# Fitting a minibinder to a SpoU methyltransferase

An arginine in a loop is the landmark of this site on a Bacteroidales tRNA/rRNA methyltransferase (SpoU), and the starting 67-residue minibinder meets it with both acidic and aromatic side chains.

Target: MPIEKTSILEMNRLTTEEYHSAPKVPLTILLDNVRSMHNVGSIFRTADAFRLEELLLVGITGCPPHPLIHKTAIGAEEAVPWRHLDSAIEFLEQCRAAGRTILALEQTHQSIPLGNQPALDDRGAVLIVGNEVHGISDEVIQYADYCLEIPQYGTKHSLNVSVATGIAIYDLCTPYLEMQHSLT

Starting binder: GPEDLSDEELRAAIDELNDQLWLQSLERGITPDSLAAHEVYERFQNGELSRDEMIALYYQIEAVLAQ

Predicted starting complex, target first:
Amino acid sequence: MPIEKTSILEMNRLTTEEYHSAPKVPLTILLDNVRSMHNVGSIFRTADAFRLEELLLVGITGCPPHPLIHKTAIGAEEAVPWRHLDSAIEFLEQCRAAGRTILALEQTHQSIPLGNQPALDDRGAVLIVGNEVHGISDEVIQYADYCLEIPQYGTKHSLNVSVATGIAIYDLCTPYLEMQHSLT
Amino acid sequence: GPEDLSDEELRAAIDELNDQLWLQSLERGITPDSLAAHEVYERFQNGELSRDEMIALYYQIEAVLAQ
């Protein structure tokens, strides 16, 4: 039997309005001073694909509307809720008070391989991703319950932040979404 | 000038200028010149610029900031 590509009409994707009203995966992505508008837009598109609850755009992180964000988000920035914060600190303190797991995508002396963190549950989690050059700021990283690394086996020590974020989102969300699907 | 900076110093200077450009864009709105500079900055972030092109980007951002 030949391999047949699925048509766009068969895919049954949510509209923007349906996204707004749908139950969300309780994962927030916090962008800590991400400089590239293309990276911001790519993260929006990934967040949309997994129906995430929110993006937090911290500090100098660019915000919609922006043509260069739209270039990679392709409208996902209209579906995924987001807000800008001057500082992440008050939000992260609220996460701790609410029992939400704080995850940092950063190689540290305390990091564990991606996949070994606690499973995402209904209390939710925050995944912090950092600046393309400096990584996650020193003040913000101190709030992490777990630092997650994607082990590297090639010539480079790191991935582009949007790529790394996509890998982490997939790992965090797939078991949660499969569990939700099996309960329906 | 930027011609006298090491590659590391030049990259840091471009990042700092781009931060200023973004802050200016939030206050004054996006202009054709600021958008063009941001677009070149995205290529810079992807490692696509030569040293001469990085120097040109430095001056391009400075010119927009001076407006």

Every structure and binding outcome here is a computational prediction, untested by experiment.

That arginine is target R35. It forms salt bridges with D15 and D19 on the binder's helix 1 and packs against Y41 on helix 2. Binder W22 lies against target M37, I60, G62 and H66, while binder L35 and E39 reach target L68. Each round makes one binder substitution in the incumbent, the best design so far.

## Helix 2 and the target's R35–H38 stretch

Round 1 tries Q45H, and predicted binding is weaker. The glutamine only grazes target R35, S36 and E132, yet the histidine variant has no reliable pose. A rigid ring may fit poorly here, though such faint contacts explain little.

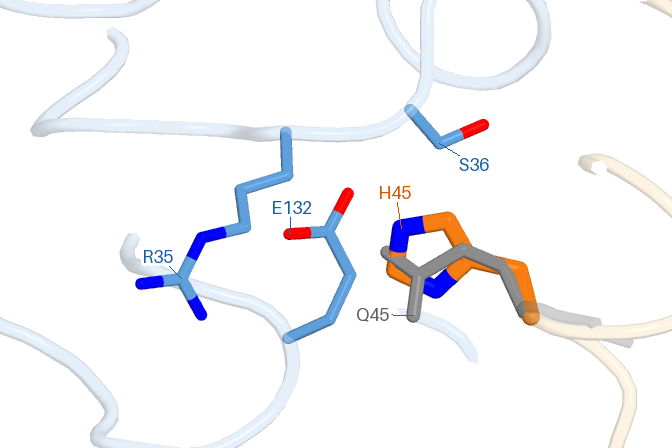
Q45H overlaid on the earlier pose near target R35, S36 and E132, with the old side chain gray, the new one orange and target residues blue. In every panel, a dashed line is a polar contact in that particular model; only those that persist from model to model count as bonds in the text.

In round 2, E42A is predicted to impair binding. The glutamate lies along target S36, M37 and H38, hydrogen-bonding to S36 and to the backbone of the other two. Alanine has no side-chain acceptor for those bonds, which probably explains why the placement becomes uncertain.

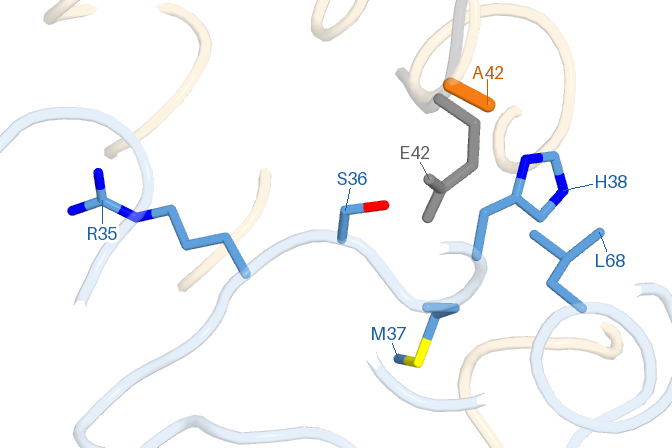
E42A overlaid on the earlier pose beside target R35, S36, M37, H38 and L68.

Y41F, in round 3, gives a predicted loss. The tyrosine rests against target R35, but with phenylalanine the complex cannot be modelled confidently. Only the hydroxyl is removed, so it seems to matter, although the contacts show no hydrogen bond for it.

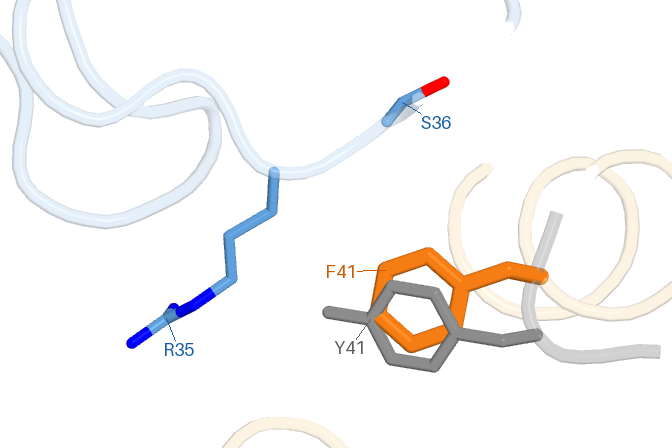
Y41F overlaid on the earlier pose beside target R35 and S36.

Round 4 brings Q45D, and the modelled interface deteriorates. A neutral amide skimming the target becomes a shorter acid, and no dependable pose emerges. Target E132 might repel that charge, but this would not account for histidine's result. The starting design remains the incumbent.

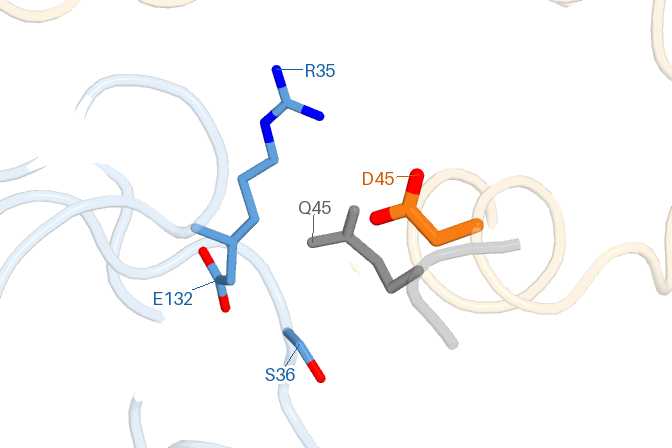
Q45D near target R35, S36 and E132.

## The G59–H66 loop and its surroundings

With L26R in round 5, predicted binding is much stronger. The leucine on helix 1 has no lasting target contact, whereas arginine hydrogen-bonds to the backbone of target G59 and to H84 on a strand. Its length and donor-rich tip plausibly let it span the gap. Binder D19 also gains packing on target I60, and W22 on target C63. R26 is carried forward.

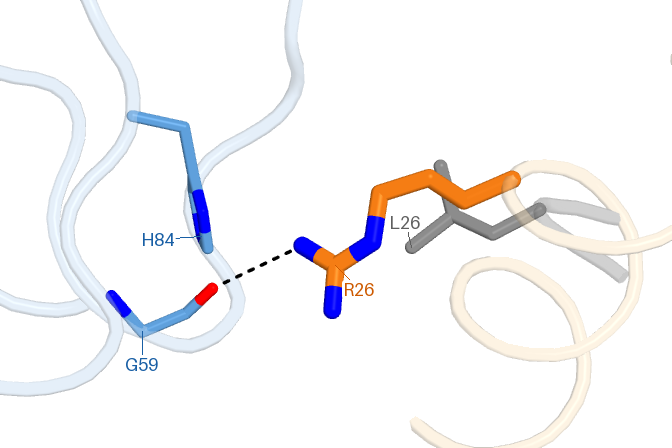
L26R with target G59 and H84.

Round 6 makes H38F on the binder's helix 2, and the modelled interface improves. The histidine only brushes target M37, H66 and L68, while phenylalanine packs against H66. A slightly larger, nonpolar ring probably makes a better cover for that imidazole. The incumbent now carries R26 and F38.

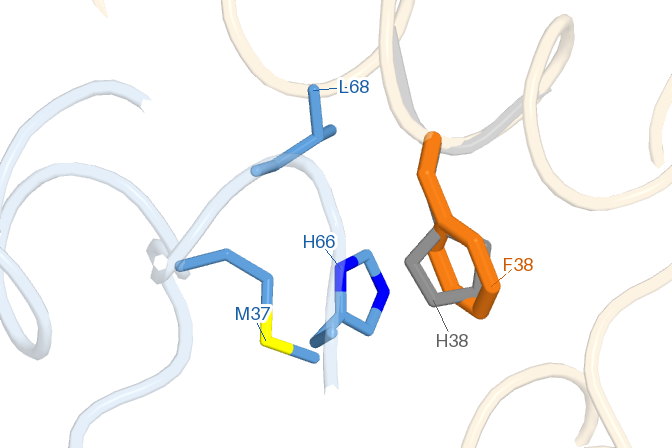
Binder H38F beside target M37, H66 and L68.

## Across both helices and the connecting loop

N18D in round 7 is a large predicted loss. The asparagine makes only glancing contact with target R35, and aspartate leaves the binder without a convincing pose. An acid near arginine sounds attractive, but binder D15 and D19 already pair with it, so more negative charge may crowd this face.

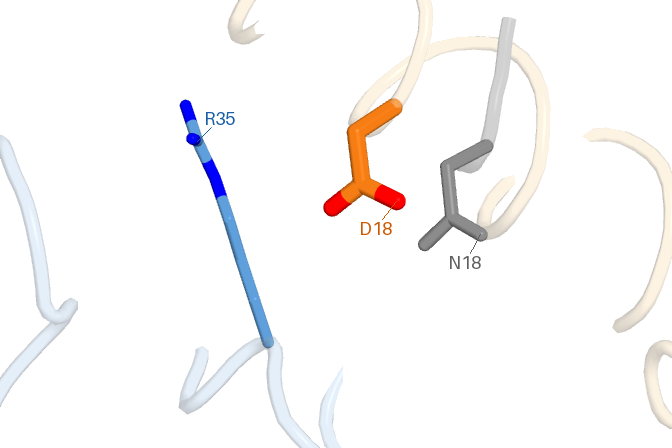
N18D beside target R35.

Round 8 tests L35M, which is predicted to impair binding. Both side chains pack on target P67 and L68, so the contacts do not explain the difference. Branched leucine may simply fit this hydrophobic patch more snugly than flexible methionine.

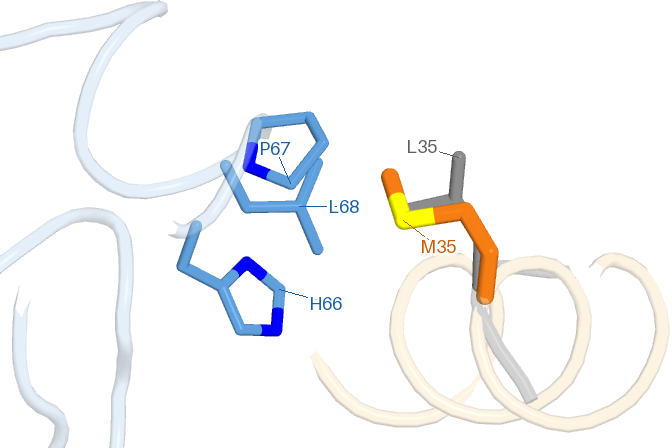
L35M against target H66, P67 and L68.

The modelled interface deteriorates sharply with E42D in round 9. Aspartate keeps the hydrogen bond to target S36 but loses the bond to the M37 backbone and the packing along S36, M37 and H38. Since the charge is unchanged, the missing methylene points to reach as the issue.

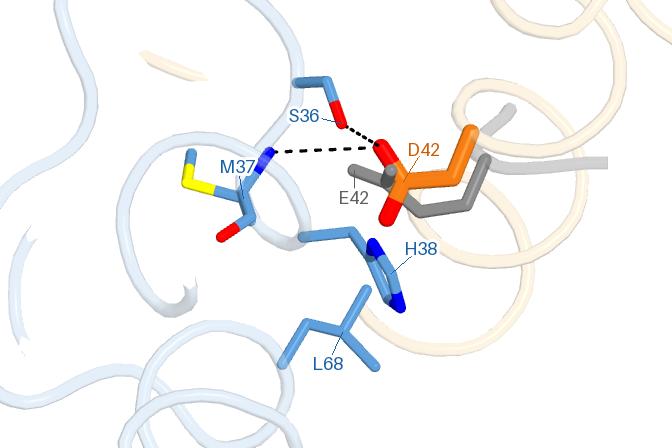
E42D beside target S36, M37, H38 and L68.

Round 10 lengthens an acid with D19E, and predicted binding is far weaker. Aspartate forms a salt bridge with target R35 and packs on both R35 and I60, while the glutamate variant cannot be placed with confidence. The longer chain may push the carboxylate beyond its best position.

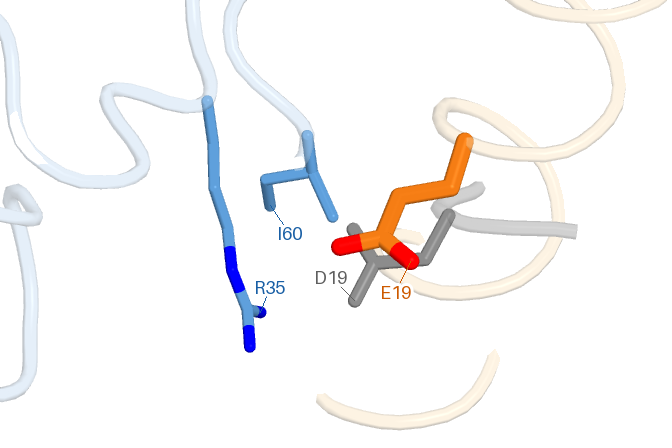
D19E with target R35 and I60.

I30G, in round 11, is predicted to impair binding greatly. The isoleucine in the binder's loop leans on target H66, and glycine holds no steady contact. Binder F38 also shifts from H66 to target M37, while binder E42 stops packing on M37. Removing the side chain, and perhaps loosening the loop, appears to disturb its neighbors too.

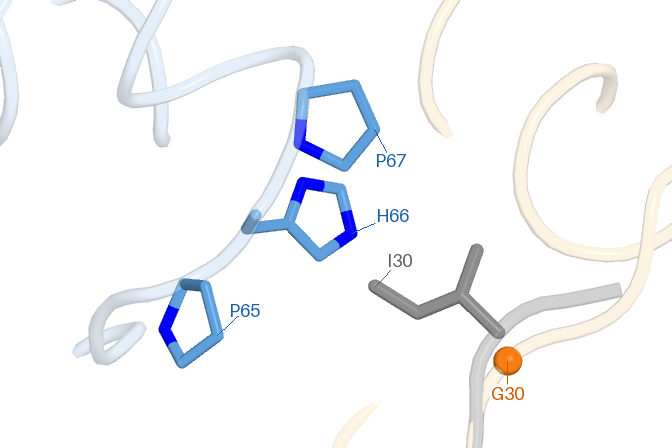
I30G near target P65, H66 and P67.

Round 12 repeats E42A, now alongside R26 and F38, for a large predicted loss. Without the glutamate's hydrogen bonds to target S36 and the M37 backbone, the pose is again unresolved. The carried substitutions apparently cannot compensate.

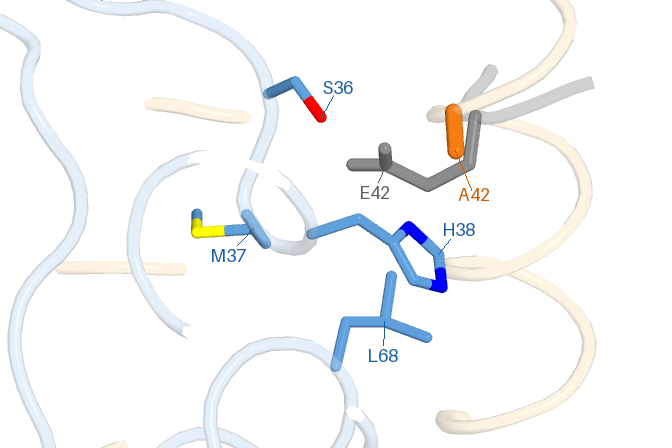
E42A beside target S36, M37, H38 and L68.

## The rim of the interface

In round 13, Q45L makes predicted binding weaker. Leucine packs on target R35 and S36, which glutamine only skims. Binder E42 regains a hydrogen bond to the target's H38 backbone that the incumbent lacks, but binder D19 loses its packing on R35. Added contact is therefore no guarantee of improvement. Taken with histidine and aspartate, this suggests a flexible, neutral, polar side chain suits the spot.

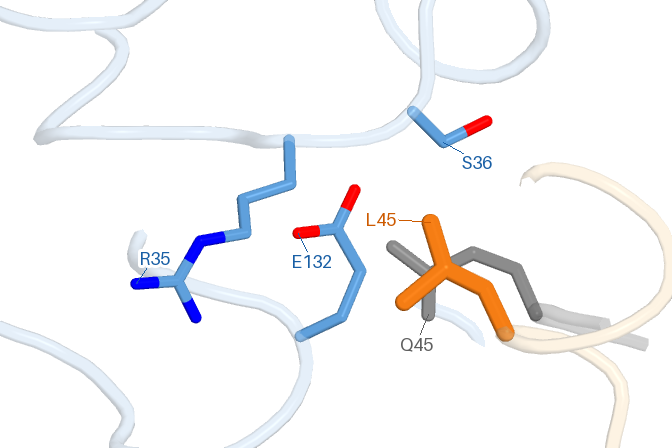
Q45L near target R35, S36 and E132.

R26M brings a predicted loss in round 14. Methionine is long but has no donor to replace arginine's hydrogen bonds to target G59 and H84. Like the original leucine, it finds no stable contact, so length alone seems insufficient.

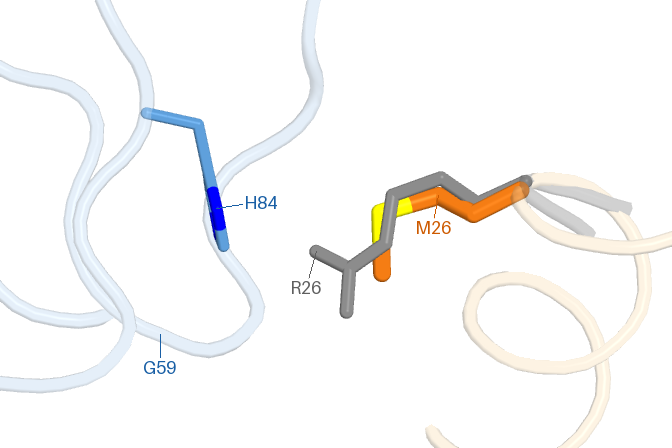
R26M with target G59 and H84.

Round 15 tries E39D, and the modelled interface deteriorates badly. Glutamate packs against target L68, presumably through its methylenes, and the aspartate variant has no trustworthy pose. Shortening the chain may bring the charge too close to that nonpolar surface.

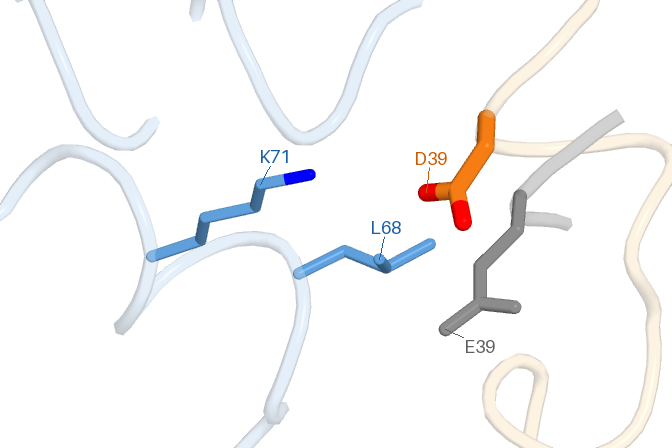
E39D near target L68 and K71.

With R26Q in round 16, predicted binding is much weaker. Arginine's bonds to target G59 and H84 vanish with no steady replacement, and binder W22 loses its hydrogen bond to the backbone of target I60. Glutamine can donate hydrogen bonds but is shorter and uncharged, so the position likely needs reach and donors together.

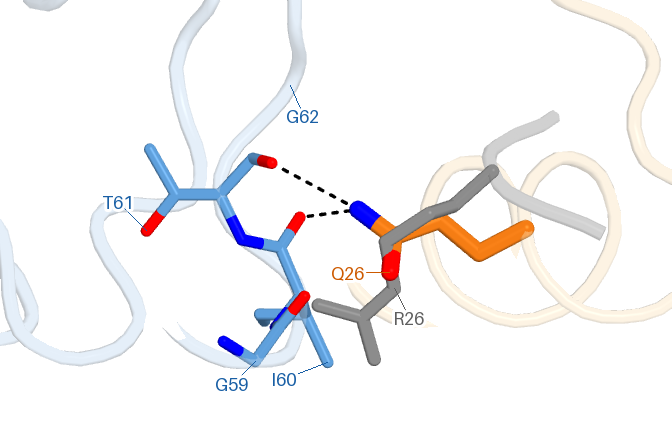
R26Q with the old binder overlaid on the new pose, near target G59, I60, T61 and G62.

## What this target wants from a binder

The best design overall is the round 6 incumbent, carrying L26R and H38F. Its modelled interface is confident, and its predicted binding is much stronger than the starting design's.

Final binder: GPEDLSDEELRAAIDELNDQLWLQSRERGITPDSLAAFEVYERFQNGELSRDEMIALYYQIEAVLAQ

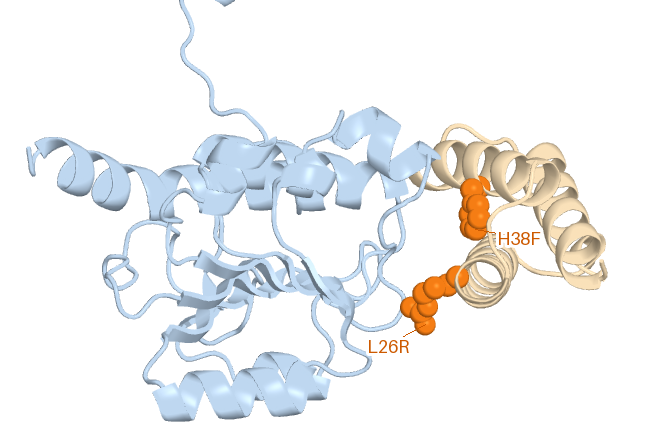
The whole final complex, with the target pale blue, the binder pale orange and the side chains that differ from the start as orange spheres.

On binder helix 1, the predictions favor a short acid at 19 for target R35 and arginine at 26 to reach target G59 and H84. D15 also pairs with R35, W22 covers a broad patch around target I60, and L23 packs on I60, though none of these three is varied.

Around target H66, they favor nonpolar bulk from binder I30 and F38, with binder L35 against target P67 and L68. Helix 2 also does best with tyrosine at 41 against target R35 and full-length glutamates at 39 and 42, the latter hydrogen-bonding to target S36 and the M37 backbone.

The predictions argue against changing the length of the acids at binder 19, 39 and 42, adding an acid at 18, or stripping the side chain from 30 or 42. They also disfavor the replacements tried for Q45, a reminder that a residue with little target contact is not necessarily free to change.